Interviewer: The target is a FadR/GntR family transcriptional regulator from Bacillales, possibly one domain of it: MEKKKVFEETMDIVVEKIKNGIWRPGQKLPALLKLAEELNVGVSTLREVLRILESKRIITIEHGRGMFIRKDMMYSNSQQEKLNSDSLIKLFEARHLLEPEFAFLAAQRAFIHELDEISRSAEKIAKHIERYESFVEEDVHFHYLIAQAAHSDILFNMFQSLEEQLLEVRKYTNLIPGTVEKAAQYHVLIAQAIKNREPERARLLMKSHLDDTISELSLTKPTVAHG

The starting minibinder is: SEKERLEARLDRLEDEEEIEQKKLTKAVKEAIKKGDDDKALEILKIKSRVQRFFMRAIVAVEDAIEEVEDDDDDGDDDDDDDDLARRRRRR

Modelled complex:
Amino acid sequence: MEKKKVFEETMDIVVEKIKNGIWRPGQKLPALLKLAEELNVGVSTLREVLRILESKRIITIEHGRGMFIRKDMMYSNSQQEKLNSDSLIKLFEARHLLEPEFAFLAAQRAFIHELDEISRSAEKIAKHIERYESFVEEDVHFHYLIAQAAHSDILFNMFQSLEEQLLEVRKYTNLIPGTVEKAAQYHVLIAQAIKNREPERARLLMKSHLDDTISELSLTKPTVAHG
Amino acid sequence: SEKERLEARLDRLEDEEEIEQKKLTKAVKEAIKKGDDDKALEILKIKSRVQRFFMRAIVAVEDAIEEVEDDDDDGDDDDDDDDLARRRRRR
Repeated sequence: MEKKKVFEETMDIVVEKIKNGIWRPGQKLPALLKLAEELNVGVSTLREVLRILESKRIITIEHGRGMFIRKDMMYSNSQQEKLNSDSLIKLFEARHLLEPEFAFLAAQRAFIHELDEISRSAEKIAKHIERYESFVEEDVHFHYLIAQAAHSDILFNMFQSLEEQLLEVRKYTNLIPGTVEKAAQYHVLIAQAIKNREPERARLLMKSHLDDTISELSLTKPTVAHG
Repeated sequence: SEKERLEARLDRLEDEEEIEQKKLTKAVKEAIKKGDDDKALEILKIKSRVQRFFMRAIVAVEDAIEEVEDDDDDGDDDDDDDDLARRRRRR
């Protein structure tokens, strides 16, 4: 009982660091003993967790070089099967129907303080990328601010039902090289169009942003059953 | 080795994309600063085309690496197995 609980807790700690991008594809991890000390977990428990992650091709142990997060984790990692291309495409279909219209309505309806909040959010996201910080929650927040500023309660409630799934999707797209940087620039343009009260342009820019994101997901290796 | 050569090519592709993307990001930021939103969007679309080009090149190299690993399975010779080499043969 206690061994199983400690193992599950250790697994959760390690997996969360990988999912949140704290440990990046290609990154070298500390040696087993040092890592166990840093995580405050038992060495034998951590060894079992790492062995499982190696068998699932999430990490690699290179003789004489140490342990690494695999560079291709997002392309062939079966641990991320729940975000297969079909599920991601259907989620982005819902986003394509709602978020460009939120941007359109926000450009028409946002209060002045909401325009300022949206602009500050876009600027904050750009700073996070430059400082090498996870921006997943900031990205979700940017889109949330726009949806809220659209002042359509029914559409907003529909969008809120997707919030948890959107957070999970962004954890994976953050791992695609270049996606985060492009998203930050799209966010600045979208925020400017909303601030300038240009509804059609805000819709176009949000649609372009979302089209670009789904195109990137289609280029990643599909989640094929890897044994 | 062929695998090491392909892995080096993979690293070069990733580095080349990073260099090109940094140039395009600078151009996007300059266009935004000047208020030229149409040019900024055009450059963002160029960034996406560049990303797709490099992604396809990277996938092709990754597939070649997998083919080298699968060819190692043709041998029933002596082999230095480890946890990952169960699907590979050195000979």

How does it sit?

Designer: Two binder helices make the contacts. The binder's Ile32, Ala40, Leu41 and Leu44 cover the target's Gln185, Tyr186, Val188, Leu189 and Leu205. Further along, binder Gln51 hydrogen-bonds beside a target loop, and binder Met55 meets target Tyr75. All structures and binding outcomes here are computed, not measured.

Interviewer: What about the mutant E14D+I32V+L44V?

Designer: Binder Glu14 has no steady contact, Ile32 touches target Val188 and Leu189, and Leu44 touches Gln185 and Tyr186. The mutant ranks far lower, with no reliable pose. Shortening two packing residues may leave gaps.

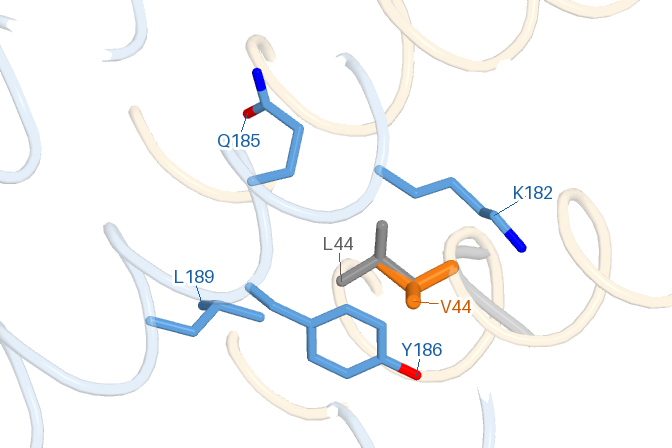
L44V overlaid on the earlier pose near target Gln185 and Tyr186, with the old side chain gray, the new orange and target residues blue. The close-ups each come from a single predicted structure, whose polar contacts are dashed; the description keeps to bonds found in a majority of the models.

Interviewer: And A40F+L44F?

Designer: Binder Ala40 rests on target Leu189, and Leu44 on Gln185 and Tyr186. Predicted binding is much weaker. No convincing placement emerges, perhaps because two rings crowd this patch.

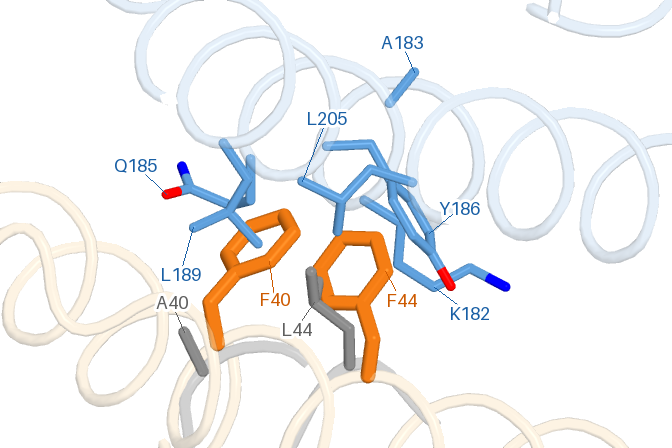
A40F+L44F overlaid on the earlier pose near target Tyr186 and Leu189.

Interviewer: E14G+K47H+Q51M?

Designer: Besides the unengaged Glu14, this replaces binder Lys47, against target Lys182, and Gln51, which hydrogen-bonds to Lys182, Glu216 and the Pro177 backbone. It comes out behind in the prediction, its pose uncertain. Methionine cannot replicate those bonds, though any of the three replacements could matter.

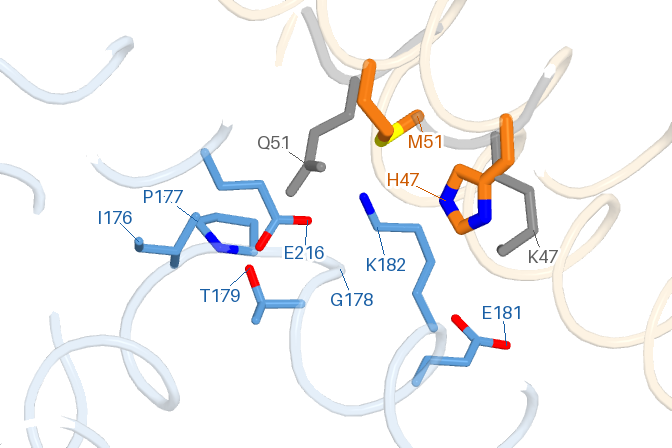
K47H+Q51M overlaid on the earlier pose near target Pro177, Lys182 and Glu216.

Interviewer: How does F54Y+E62L+D70N fare?

Designer: None of these binder residues steadily touches the target. The mutant ranks higher, becoming the best design so far. The pose shifts, Leu62 packs on target Tyr75, and binder Glu7 and Asp11 reach target Arg57. Leucine plausibly suits the aromatic ring, but its contribution isn't isolated.

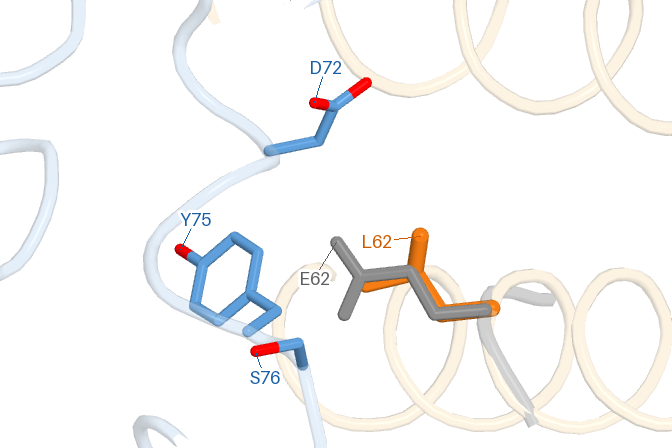
E62L near target Tyr75, with the old binder overlaid on the new pose.

Interviewer: From there, E14A?

Designer: Binder Glu14 now touches target Lys71 and Asp72, bonding to the latter's backbone despite their like charges. Predicted binding is essentially unchanged, so glutamate stays. Alanine keeps only Lys71, and the binder loses target Arg57; relieved repulsion may offset the losses.

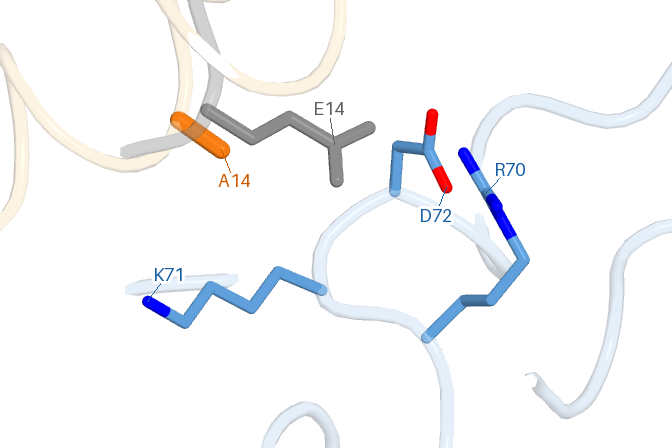
E14A beside target Lys71 and Asp72.

Interviewer: E7R+L44Q+D63L?

Designer: Binder Glu7 pairs with target Arg57, Leu44 packs on Lys182, Gln185 and Tyr186, and Asp63 grazes Asn77. This ranks far lower and lacks a dependable pose. Charge reversal or a polar group in the packed patch could be responsible.

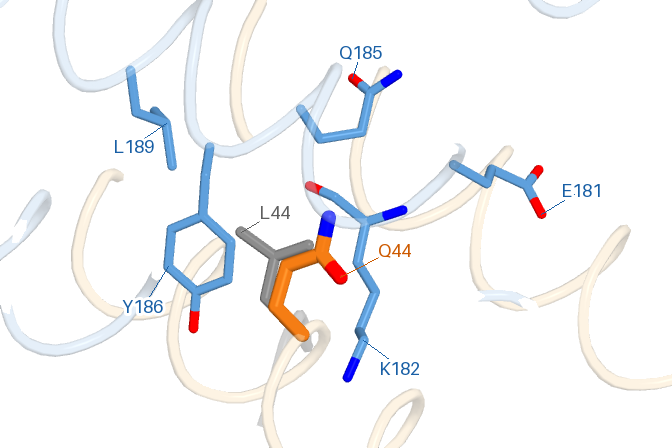
L44Q overlaid on the earlier pose near target Lys182, Gln185 and Tyr186.

Interviewer: What does E17L do?

Designer: Binder Glu17 has no lasting contact. The replacement is predicted to boost binding greatly and is carried forward. Leucine packs on target Pro177, whose nonpolar ring probably suits it. The binder shifts away from target Arg57, while its Gln21 and Gln51 gain the loop's Gly178 and Ile176, respectively.

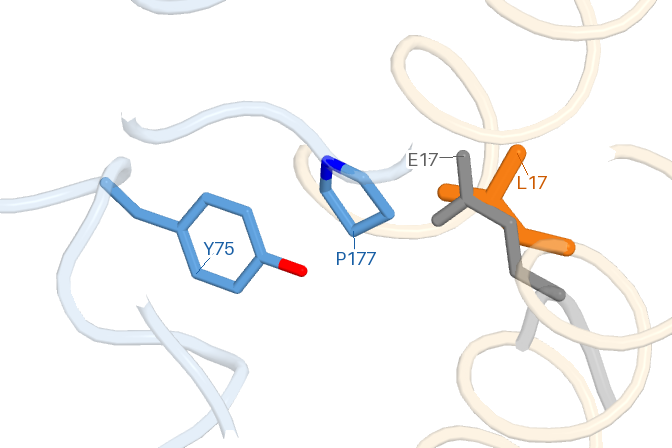
E17L with target Pro177 and Tyr75.

Interviewer: Q51E+R90Q?

Designer: Binder Gln51 touches target Ile176 and hydrogen-bonds to Thr179, Lys182 and the Pro177 backbone; Arg90 is uninvolved. The mutant comes out far behind in the prediction. Glutamate forms a salt bridge with target Lys182 but sits near negative Glu216, and binder Leu17 and Gln21 leave the loop. Glutamine's amide can donate a hydrogen bond to a backbone carbonyl, which a carboxylate cannot; that may be the problem.

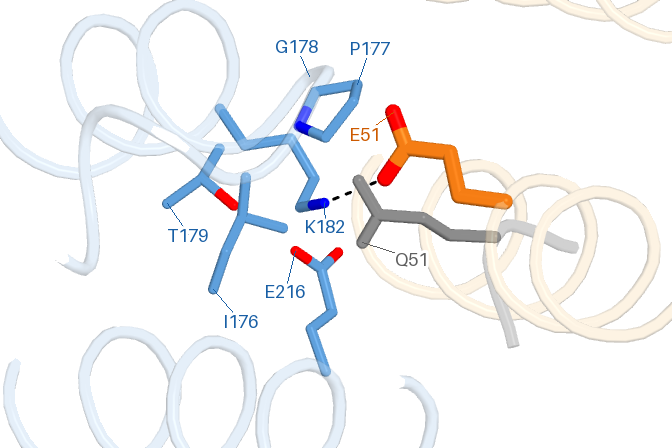
Q51E among target Pro177, Lys182 and Glu216.

Interviewer: And I58A+E67R?

Designer: Binder Ile58 just brushes target Tyr75, and Glu67 has no steady partner. Predicted binding is stronger, making this the best design so far. Ala58 packs on Tyr75, and binder Glu14 gains target Met74 and a hydrogen bond to Tyr75. The smaller side chain may let the ring settle closer, although Arg67 could contribute without touching.

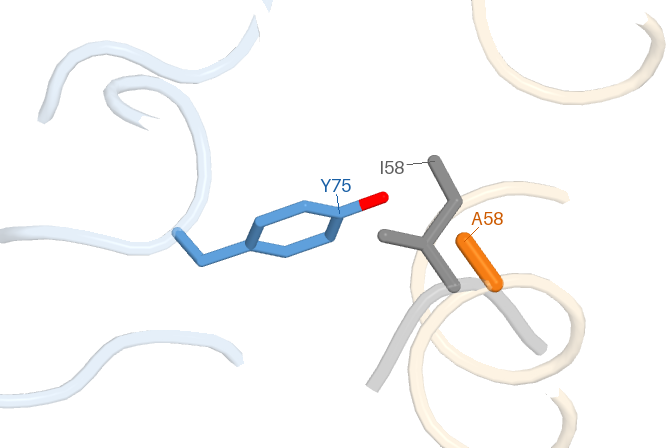
I58A beside target Tyr75.

Interviewer: L10S+K45Q?

Designer: Both binder residues are marginal, Leu10 skimming target Tyr75 and Lys45 skimming Tyr186 and Ser208. The pair ranks lower. Ser10 loses its contact, Gln45 remains marginal, and the shifted binder loses packing on target Met74 and Tyr75. The local changes don't readily explain that shift.

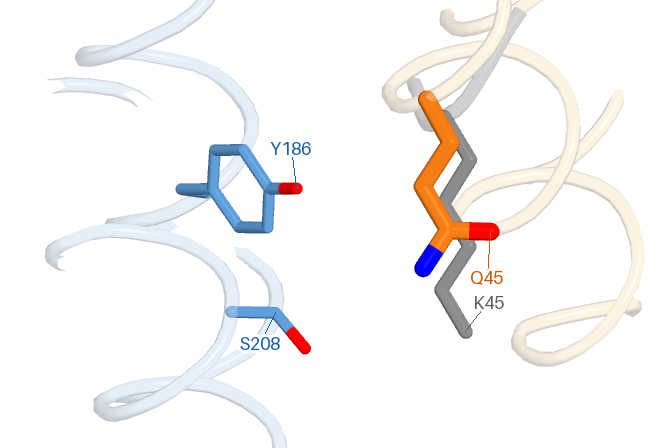
K45Q near target Tyr186 and Ser208.

Interviewer: What happens with L41F+M55L?

Designer: Binder Leu41 lies on target Tyr186 and Leu205, while Met55 spans Met74, Tyr75, Ile176 and Leu219. Together the replacements are predicted to diminish binding. Phe41 adds target Leu204 and Ser208, but the pose moves and Leu55 loses Met74 and Tyr75. That loss may outweigh the added packing.

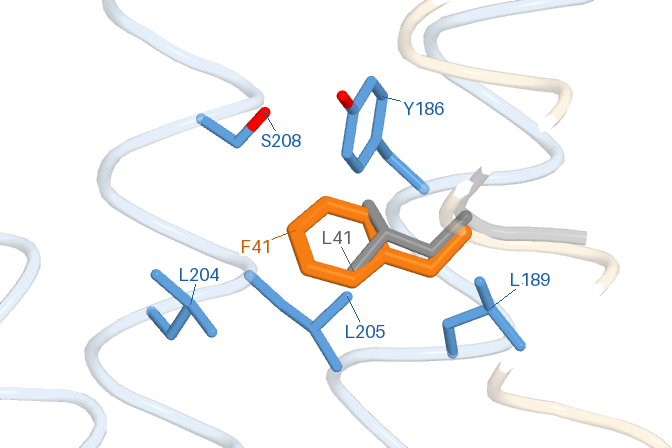
L41F among target Tyr186, Leu204, Leu205 and Ser208.

Interviewer: Q51I?

Designer: Binder Gln51 still bonds to target Pro177, Thr179 and Lys182. The mutant ranks much lower. Isoleucine packs on target Gly178, Lys182 and Glu216, but the hydrogen bonds vanish and the pose shifts. As with methionine and glutamate, the missing amide is a likely cause.

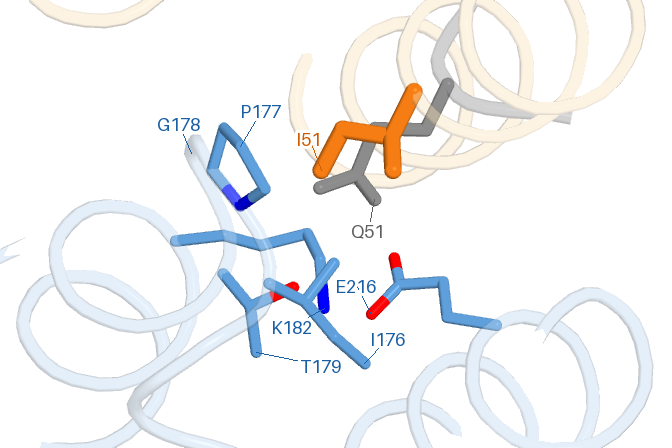
Q51I near target Gly178, Lys182 and Glu216.

Interviewer: And E14A on this design?

Designer: Here binder Glu14 packs on target Met74 and Tyr75, hydrogen-bonding to the latter. The ranking hardly moves, and the replacement isn't kept. Alanine touches target Lys71 and Met74, with a backbone hydrogen bond to Tyr75, so the carboxylate seems dispensable.

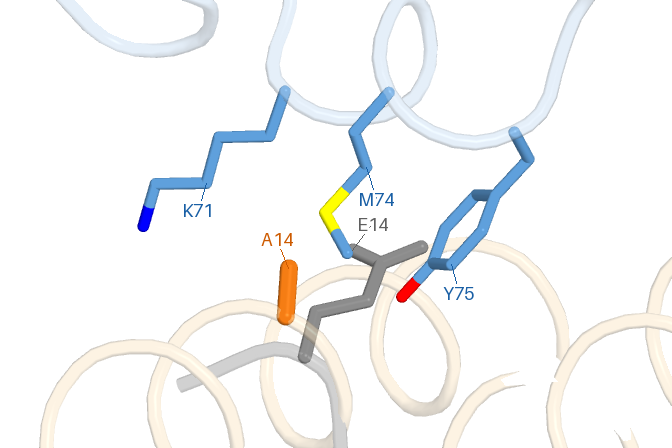
E14A beside target Lys71, Met74 and Tyr75.

Interviewer: M55F?

Designer: Binder Met55 bridges target Met74, Tyr75, Ile176 and Leu219. Predicted binding is far weaker. Phenylalanine keeps Tyr75 and Leu219 and adds Thr220, but loses Met74 and Ile176. A rigid ring probably fits this space less well than a flexible chain.

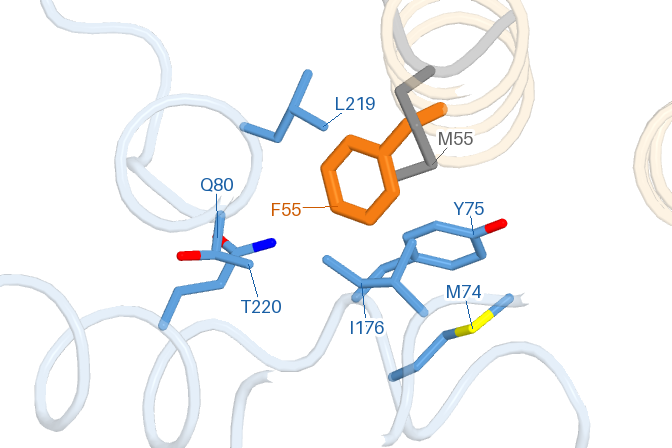
M55F among target Met74, Tyr75, Ile176 and Leu219.

Interviewer: K45Q+M55L?

Designer: Binder Lys45 grazes target Tyr186 and Ser208, and Met55 has those same partners. This combination comes out far behind in the prediction. Gln45 stays peripheral, while Leu55 holds only target Tyr75 and Ile176. Shorter, branched leucine may lack the reach, but it never appears alone, and Gln45 also features in another lower-ranked mutant.

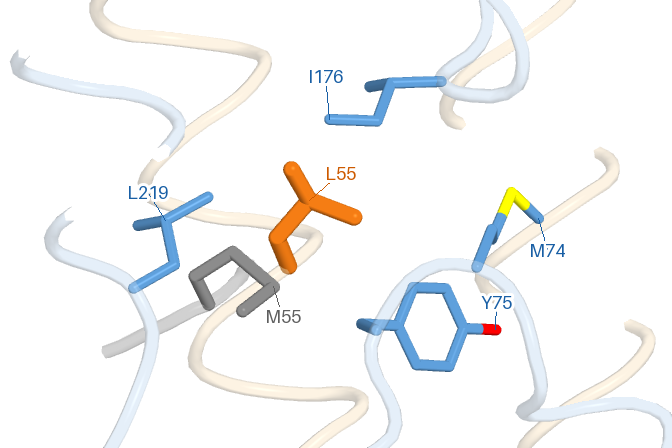
M55L among target Met74, Tyr75, Ile176 and Leu219.

Interviewer: How about T25K?

Designer: Binder Thr25 sits against target Glu181, with a backbone hydrogen bond to Gln185. Lysine is predicted to diminish binding sharply, leaving no trustworthy pose. Despite the nearby negative charge, it may simply be too long.

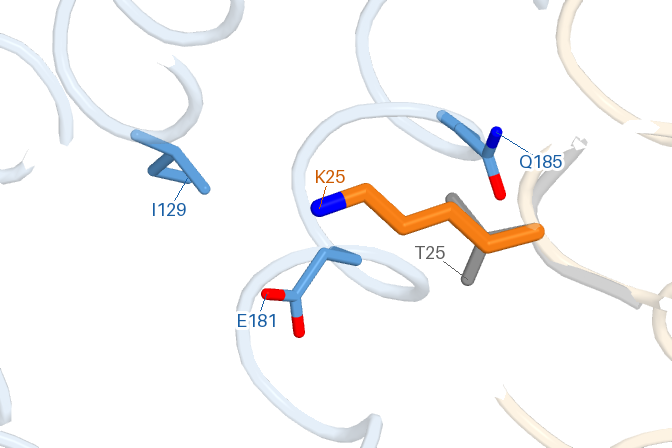
T25K overlaid on the earlier pose near target Glu181 and Gln185.

Interviewer: And L17E?

Designer: Binder Leu17 rests on target Pro177. Restoring glutamate ranks far lower. The contact disappears, and the binder moves back toward target Arg57, losing Glu14's hold on Met74 and Tyr75. This supports the idea that nonpolar packing on the proline anchors the pose.

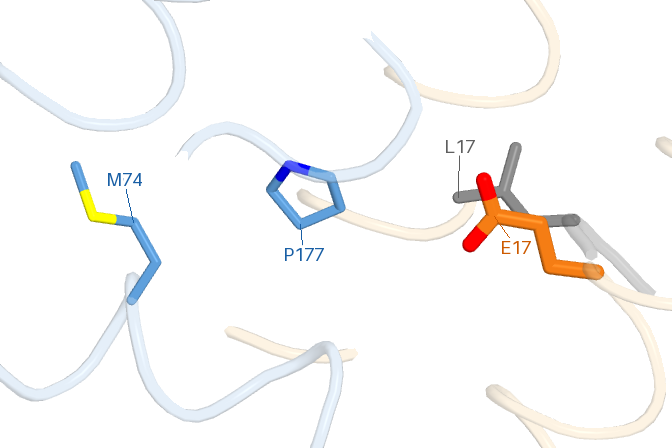
L17E with target Pro177 and Met74.

Interviewer: Which design is best overall?

Designer: The one carrying E17L+F54Y+I58A+E62L+E67R+D70N, which ranks far above the start and has a confidently predicted interface: SEKERLEARLDRLEDELEIEQKKLTKAVKEAIKKGDDDKALEILKIKSRVQRFYMRAAVAVLDAIERVENDDDDGDDDDDDDDLARRRRRR

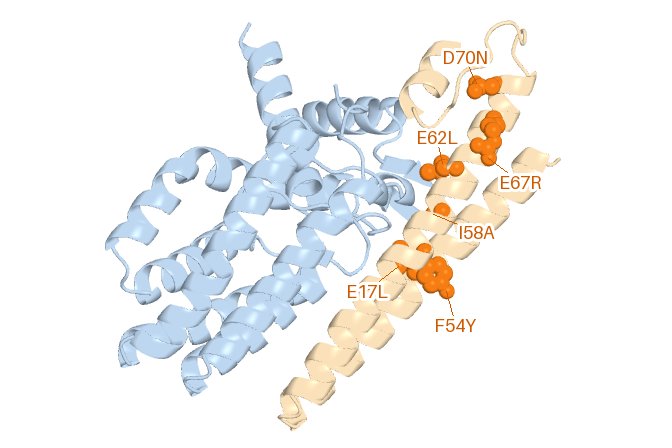
The final complex, target pale blue and binder pale orange, with side chains that differ from the start as orange spheres.

Interviewer: So what does this target want from a binder?

Designer: Around the target's loop, the predictions favor leucine at binder position 17 against Pro177, glutamine at 51 for hydrogen bonds, and flexible methionine at 55 bridging Ile176, Met74, Tyr75 and Leu219. Single replacements support those choices, along with compact threonine at 25, while position 14 accepts glutamate or alanine.

From combined replacements, and so less certainly, they favor alanine at binder position 58 and leucine at 62 against target Tyr75. They likewise favor keeping binder Ile32, Ala40, Leu41 and Leu44 over the target surface around Tyr186 and Leu189.

The predictions argue against glutamate at 17, lysine at 25, losing the amide at 51, a ring at 55, and probably any smaller, bulkier or polar substitute for the binder's Leu44.